Mutations in a nanobody modelled against a bacterial acetyltransferase

The site on this bacterial acetyltransferase posed a mixed chemical problem. Its glycine-rich loops offered exposed backbone that called for well-placed hydrogen bonds, while nonpolar side chains and scattered charges lay close by. All structures and binding effects reported here were predicted, and none was measured.

Target sequence: MRSANPGFFRWYLKTLRKLYKQAKIIHQIKRDNPTVNIEDDVLIISPKNLVLGKNVVIQKGTILHCGGKSWSNYGGKITIGDNCEIGPYCVIYGAGEVEMKSGSGIAMGVRLLSQEIDAPRVWREGRSLSTSKLPLRFAKVVLEEGVWVGANAIILPGVTIGKGGGVAPGAIVHKDVPAFKMALAPPARIIRSTPPEHEEERL

Starting nanobody (VHH): QVQLVESGGGLVQAGGSLRLSCAASGFTSSNDNMYWYRQAPGKEREWVAAILVKLGITEYADSVKGRFTISRDNAKNTVYLQMNSLKPEDTAVYYCYVQGFMMYWGQGTQVTVSA

The two are predicted to dock like this:
């Protein structure tokens, strides 16, 4: 009788079980939502907390984290309305709730974050805490109808982007954007790489 | 690189009409939202009209509803703003904006409505 030892074989079986669980989750979601397109390598955590509308597209490598044990004891919600588009490699953290209303979209690499460590409170109080005891902040993120969020933008907890509003690529948004307003990011500044002969570099 | 060039502005008497054009050069997508904004001297830039493509609708600021119409011609890569029943308070520099990979505004086109 061979003893069961931890090793490559146990790791391999554990890995297969993880892949099977995700495949089963994605298969069930696609069956229940026949108009939804979910591309490869999409990760959905706590799928019971996910609500999908019709004609939703979720592109490769995106993480829909609808709540986990350590932060929210599996509490959370992500709601994605009709005709929404989620670009590749996005991260949506839904422990504080995230709602994308109909016709809204996010480009590649966007972060929608409804949860954070309350770092200002930690620093004001002068405490050194382990990560398991840090104060947490949860606040709902809302993208209203027809909103577009540009590539690699970060939407912080509690932010609402109003109807028809937009967010420029690379912007970090910590305040509400009113309807039909745009949140901009500073464009890259072009500076001289080599000063002209006999001129001071202007920076 | 996408460039936006507004045209069609000018001086017009109250009650008159103008049609603004916004020609886009470079790459744009038929899925991009399209907007008109305006800015009067000493005031913030304000939204006027939008085409919200994923919703399949047009939207207007309350101050221009029923008088202004936004449209586009994909073959010409051009966005229009038809402005009817113009009022002196419509006097502003008008800007177009395309939501997508678009990062900048054009120089705008001046509209002046005389009493």
């Amino acid at each position: 009788m061979r003893s069961a030892n931890p090793g490559f074989f146990r790791w391999y079986l554990k890995t297969l079980r993880k892949l099977y669980k995700q495949a089963k989750i994605i298969h069930q979601i696609k069956r229940d939502n026949p108009t939804v397109n979910i591309e490869d390598d999409v990760l959905i955590i706590s799928p019971k907390n996910l609500v999908l509308g019709k004609n939703v597209v979720i592109q490769k490598g995106t993480i829909l984290h609808c709540g986990g044990k350590s932060w929210s004891n599996y509490g959370g919600k992500i709601t994605i309305g009709d005709n929404c588009e989620i670009g590749p490699y996005c991260v949506i953290y839904g422990a504080g709730e995230v709602e994308m209303k109909s016709g809204s979209g996010i480009a590649m690499g966007v972060r929608l974050l409804s949860q954070e460590i309350d770092a200002p409170r930690v620093w004001r109080e002068g405490r050194s805490l382990s990560t398991s005891k840090l104060p947490l902040r949860f606040a709902k993120v809302v993208l209203e109808e027809g909103v577009w969020v540009g590539a690699n933008a970060i939407i912080l907890p509690g932010v609402t982007i109003g109807k028809g509003g937009g967010v420029a690529p690379g912007a970090i948004v910590h305040k509400d954007v009113p309807a039909f307003k745009m949140a901009l990011a500073p464009p890259a500044r072009i500076i001289r790489s080599t000063p002209p002969e006999h001129e001071e570099e202007r920076l | 690189q996408v460039q936006l060039v507004e045209s069609g502005g000018g001086l017009v008497q109250a009650g008159g009409s103008l049609r603004l054009s916004c020609a886009a050069s470079g790459f744009t997508s038929s899925n991009d939202n399209m907007y008109w904004y305006r800015q009067a001297p000493g005031k913030e830039r304000e939204w006027v009209a939008a085409i919200l493509v994923k919703l399949g609708i047009t939207e207007y600021a309350d101050s221009v509803k029923g008088r202004f119409t936004i449209s586009r011609d994909n073959a010409k890569n051009t966005v229009y703003l038809q402005m009817n029943s113009l009022k002196p308070e419509d006097t502003a520099v008008y800007y177009c904006y395309v939501q997508g990979f678009m990062m900048y505004w054009g120089q705008g086109t001046q509209v002046t409505v005389s009493a």

Residues were numbered sequentially along each chain, without an antibody numbering scheme. Each step mutated the incumbent, the best binder so far, and was compared with it.

Step 1. Put simply, D32S was predicted to make the binder stick to the target more tightly. Neither side chain at this CDR1 position touched the target steadily, so the contacts did not explain the gain. D32S was carried forward.

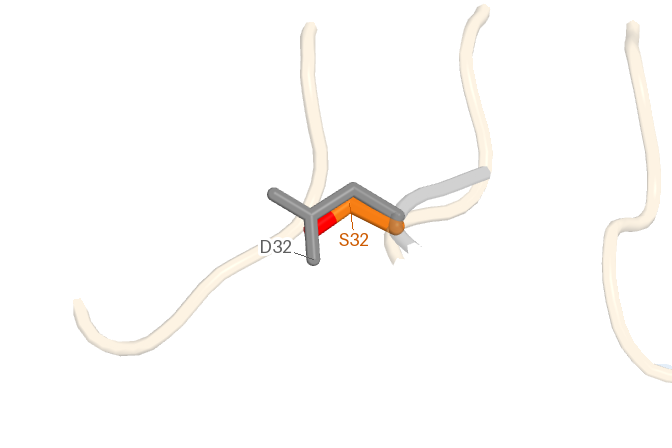
D32S, with no target residue near enough to draw; close-ups show old side chains in gray, new ones in orange and target residues in blue. The close-ups each come from a single predicted structure, whose polar contacts are dashed; the text goes by what most predictions agree on, which may be fewer bonds.

Step 2. The binder carrying M102L matched the incumbent in predicted binding. In CDR3, methionine had made no steady contact, whereas leucine rested against target A168, M182 and L184. This added nonpolar contact brought no clear benefit, and M102 stayed.

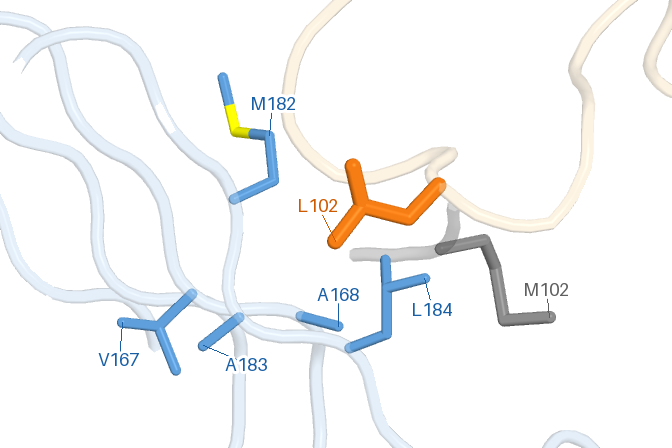
M102L beside target A168, M182 and L184, with the old binder overlaid on the new pose.

Step 3. The Q99N binder was a comparable hit to the incumbent in the model. In CDR3, glutamine had lain against target W148 and hydrogen-bonded to its backbone. The shorter asparagine lost that bond but touched both W148 and M182, possibly an even trade. Q99 was retained.

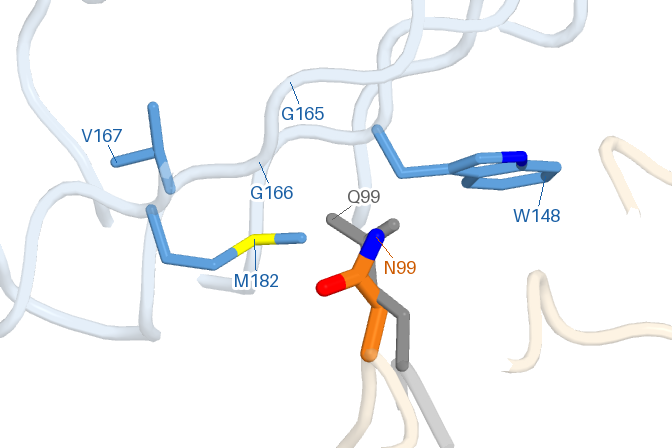
Q99N near target W148, G166 and M182.

Step 4. Against the target, the L55D+Y97S variant was predicted to perform far worse than the incumbent. It had no reliable pose. L55 in CDR2 had covered target S102, G103, E145 and G146, and Y97 in CDR3 had leaned on M182. Aspartate may have been repelled by E145, and serine removed an aromatic surface, but the two effects could not be separated. Both were discarded.

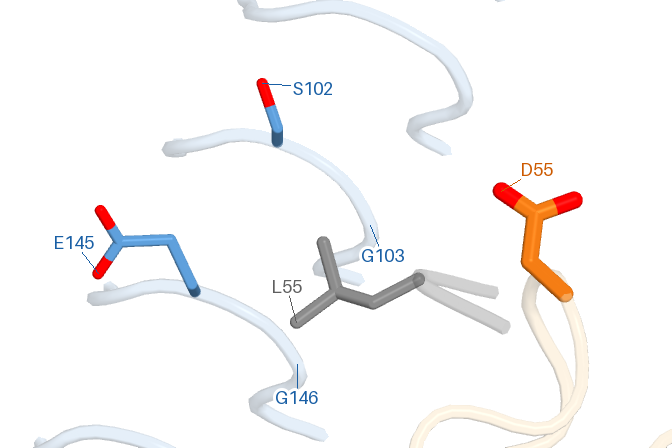
L55D near target S102, G103, E145 and G146, overlaid on the earlier design's pose.

Step 5. Where E59H+Y97R was made, predicted affinity fell sharply. The model could not place this binder with confidence. E59 in CDR2 had formed a salt bridge with target K163 and touched F180. Histidine removed the negative charge, while arginine put a positive one at the position facing target M182. Either could have been responsible, and neither was kept.

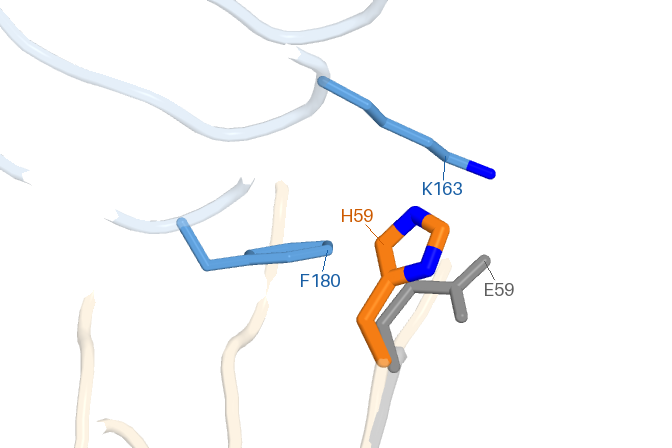
E59H near target K163 and F180, overlaid on the earlier design's pose.

Step 6. With T28I+K54N applied, predicted binding was enhanced. Position 28 in CDR1 made no steady contact before or after. In CDR2, N54 gave up the lysine's salt bridge to target E85 but still touched G103. Binder N31 now contacted E85, formed a hydrogen bond with it, and bonded to target W148 through its own backbone. The shorter side chain may have made room for N31, although neither mutation was tested alone. Both were carried forward.

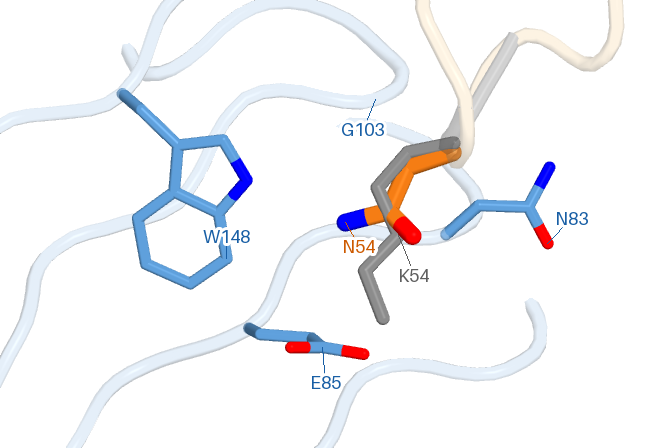
K54N near target N83, E85, G103 and W148.

Step 7. A50F+F101Y was predicted to make the binder stick much less tightly. No dependable pose emerged. A50 in CDR2 had sat against target F180, where a bulky ring may not have fitted. F101 in CDR3 had nestled against target A107, M108 and W148, with a backbone bond to A151, and an added hydroxyl may have suited that nonpolar patch poorly. The pair was dropped with the cause unresolved.

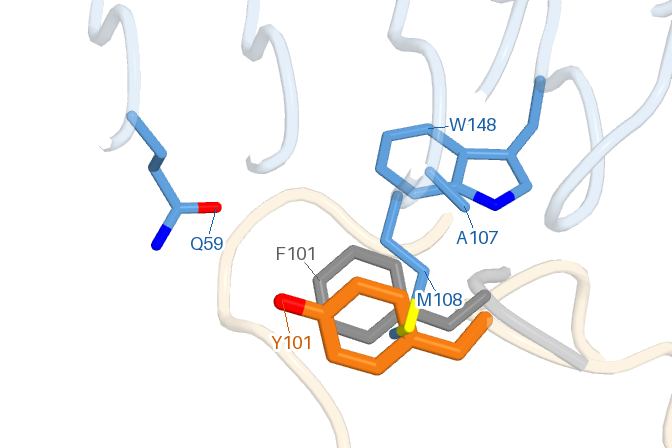
F101Y near target Q59, A107, M108 and W148.

Step 8. The binder carrying Q99M underperformed the incumbent in predicted binding. Glutamine had touched target W148 and G166 and hydrogen-bonded to the V167 backbone. Methionine touched W148 and V167 but could not replace the bond, and binder N31 lost its packing against E85 and its contacts with W148. Since Q99N had shed a backbone bond without penalty, the lost bond was probably not the whole explanation. Q99 stayed.

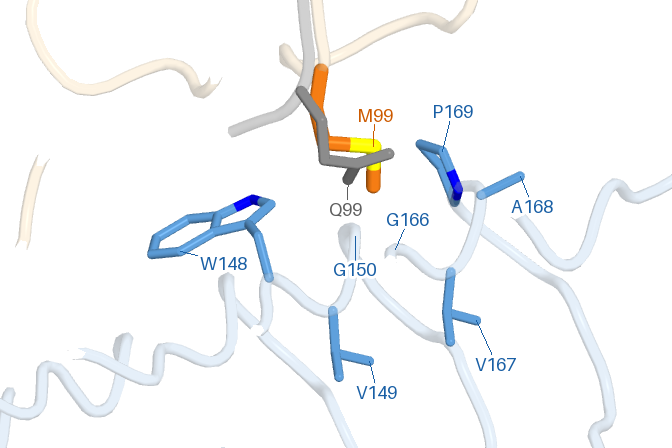
Q99M near target W148, G166 and V167.

Step 9. The N33D+G100L binder was a far weaker hit than the incumbent in the model. Its position on the target was uncertain. N33 in CDR1 had hydrogen-bonded to the target G146 backbone and touched W148, and aspartate lacked its amide donor. G100 in CDR3 had only grazed target W148, V149 and G150, but leucine may have crowded them. Neither mutation was isolated or retained.

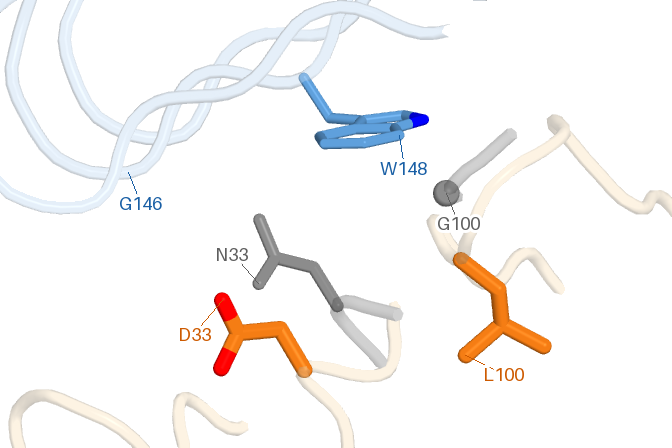
N33D+G100L near target G146 and W148.

Step 10. Against the target, the L55A+Y97F variant was predicted to perform better than the incumbent. A55 merely brushed target S102, G103, E145 and G146, which leucine had covered. F97 kept the contact with M182 without tyrosine's hydroxyl. Binder Y35 gained contact with target F180, L52 reached G146, and the N54 backbone bonded to N83, while N31 lost packing against E85 and its W148 contacts. The binder appeared to have settled slightly differently, and both mutations were carried forward.

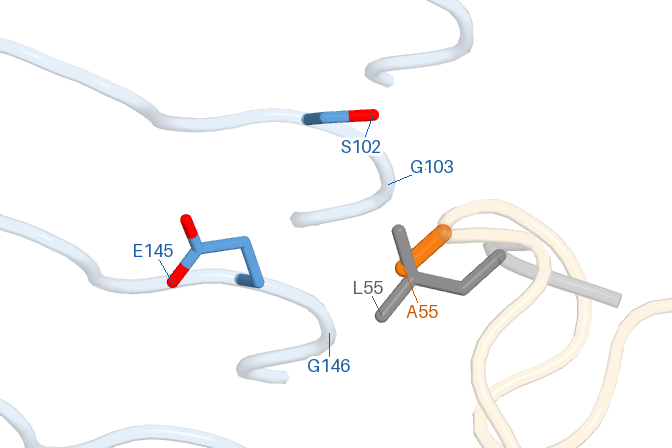
L55A near target S102, G103, E145 and G146.

Step 11. Where A55L+Q99M was made, predicted affinity was preserved. Leucine regained its former contacts, and the Y35, L52 and N54 gains of step 10 disappeared. M99 touched target W148, G166 and V167, giving up glutamine's M182 contact and its bond to the G165 backbone. Binder N31 and N33 engaged W148, and F101 bonded to target A151, backbone to backbone. The incumbent stood. This variant differed from that of step 8 only by Y97F yet fared better, which pointed to a benefit from phenylalanine.

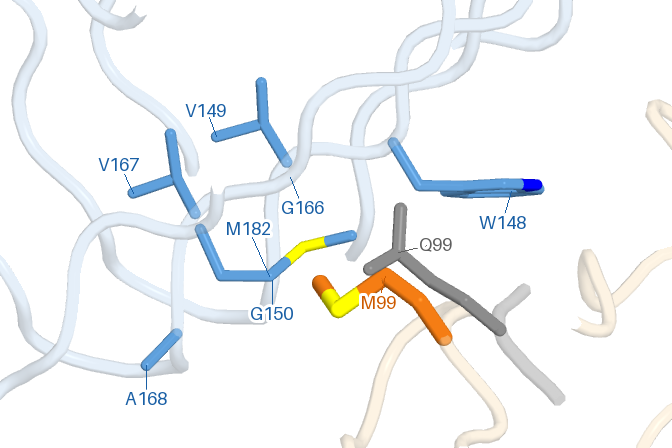
Q99M near target W148, G166, V167 and M182.

Step 12. With F97Y+Q99M applied, predicted binding was reduced. Both rings at position 97 touched target M182. M99 lay against W148, G165, G166 and M182 without the backbone bond, and binder M103 lost contact with G166. The result was consistent with a preference for a ring without a hydroxyl, although Q99M may have contributed. Neither was kept.

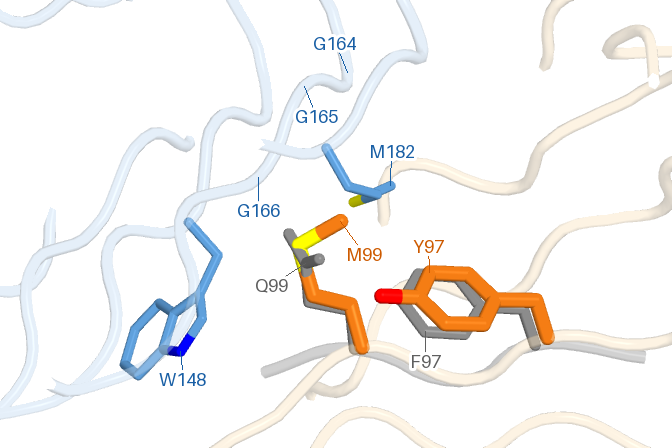
F97Y+Q99M near target W148, G165, G166 and M182.

Step 13. I57T+Q99M was predicted to leave the binder sticking about as before. The smaller threonine in CDR2 lost isoleucine's contact with target E145, and M99 touched W148 and G166 without bonding to G165. Binder N31 regained packing against target E85, while M103 left G166 and V167. The contacts did not explain why these losses cost so little. The incumbent remained.

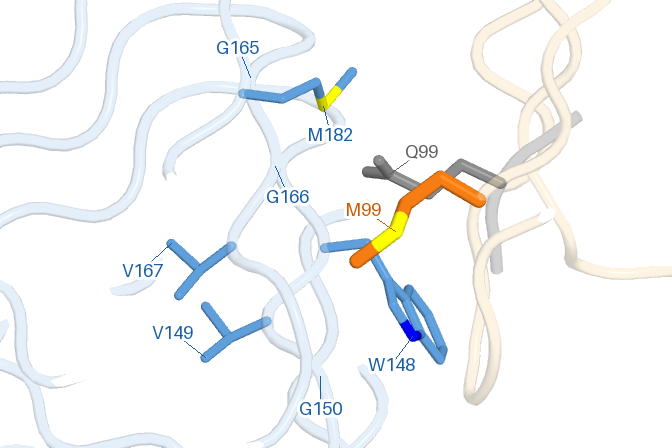
Q99M near target W148, G165 and G166.

Step 14. The binder carrying V53P+A55L underperformed the incumbent in predicted binding. Position 53 in CDR2 made no steady contact either way, and L55 again covered target S102, G103, E145 and G146. Binder N31 and N33 gained contacts around target E85 and W148, but Y35 lost F180 and L52 lost G146 and K163. Because A55L had been tolerated in step 11, proline may have constrained the loop, though it was not tested alone. Both were discarded.

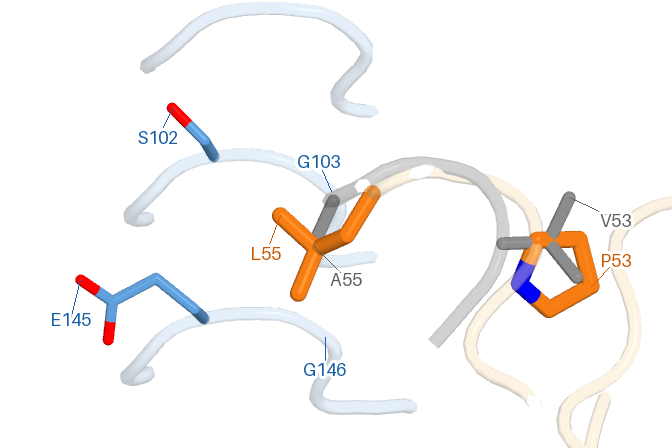
V53P+A55L near target S102, G103, E145 and G146.

Step 15. The Y35P+G100A binder was a far weaker hit than the incumbent in the model. Y35 in CDR1 had hydrogen-bonded to the target G164 backbone and lain against F180 and M182, and proline kept none of this. A100, like glycine, only grazed target W148. Binder I57 shifted from target E145 to K163, Q99 bonded to G164 but left M182, and M103 lost A168. Losing the tyrosine was the likelier cause, though unproven, and neither mutation was kept.

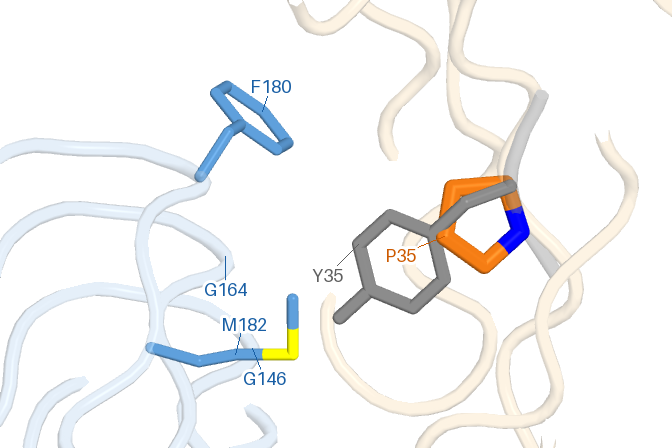
Y35P near target G146, G164, F180 and M182.

The best design overall was that of step 10, carrying T28I+D32S+K54N+L55A+Y97F. It had a confidently modelled interface and was predicted to bind far better than the starting nanobody.

Final nanobody: QVQLVESGGGLVQAGGSLRLSCAASGFISSNSNMYWYRQAPGKEREWVAAILVNAGITEYADSVKGRFTISRDNAKNTVYLQMNSLKPEDTAVYYCFVQGFMMYWGQGTQVTVSA

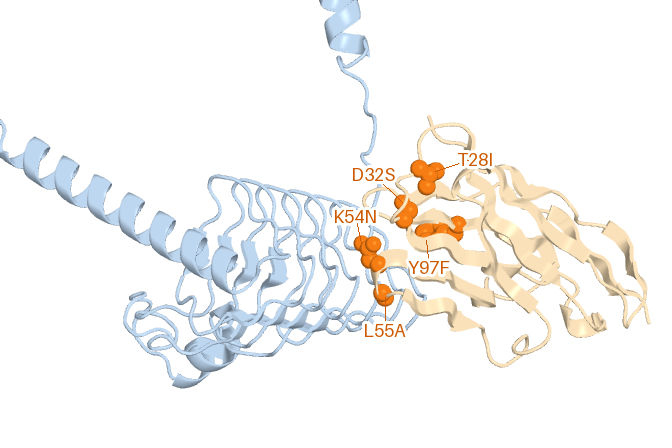
The whole final complex, with the target in pale blue, the binder in pale orange and side chains that differ from the start as orange spheres.

The predictions favored nonpolar cover for the target's hydrophobic residues. Binder Y35, W47, A50 and L52 surrounded target F180, F97 met M182, F101 lay against I106, A107 and W148, and M103 covered G166 to A168. Neutral hydrogen-bonding side chains suited the exposed target backbone, with binder N33 bonding to G146, Y35 to G164, Y37 to F180 and Q99 to G165. Binder E59 paired with target K163, whereas target E85 was served by the amides of N31 and N54 without a salt bridge. Position 55 accepted alanine or leucine, and neither asparagine nor methionine improved on glutamine at 99.

The predictions disfavored variants with proline at binder positions 35 or 53, aspartate at 33 or 55, histidine at 59, serine or arginine at 97, tyrosine at 101, or added bulk at 50 or 100. Each of these mutations was tested only in a pair, so its individual cost remained an inference.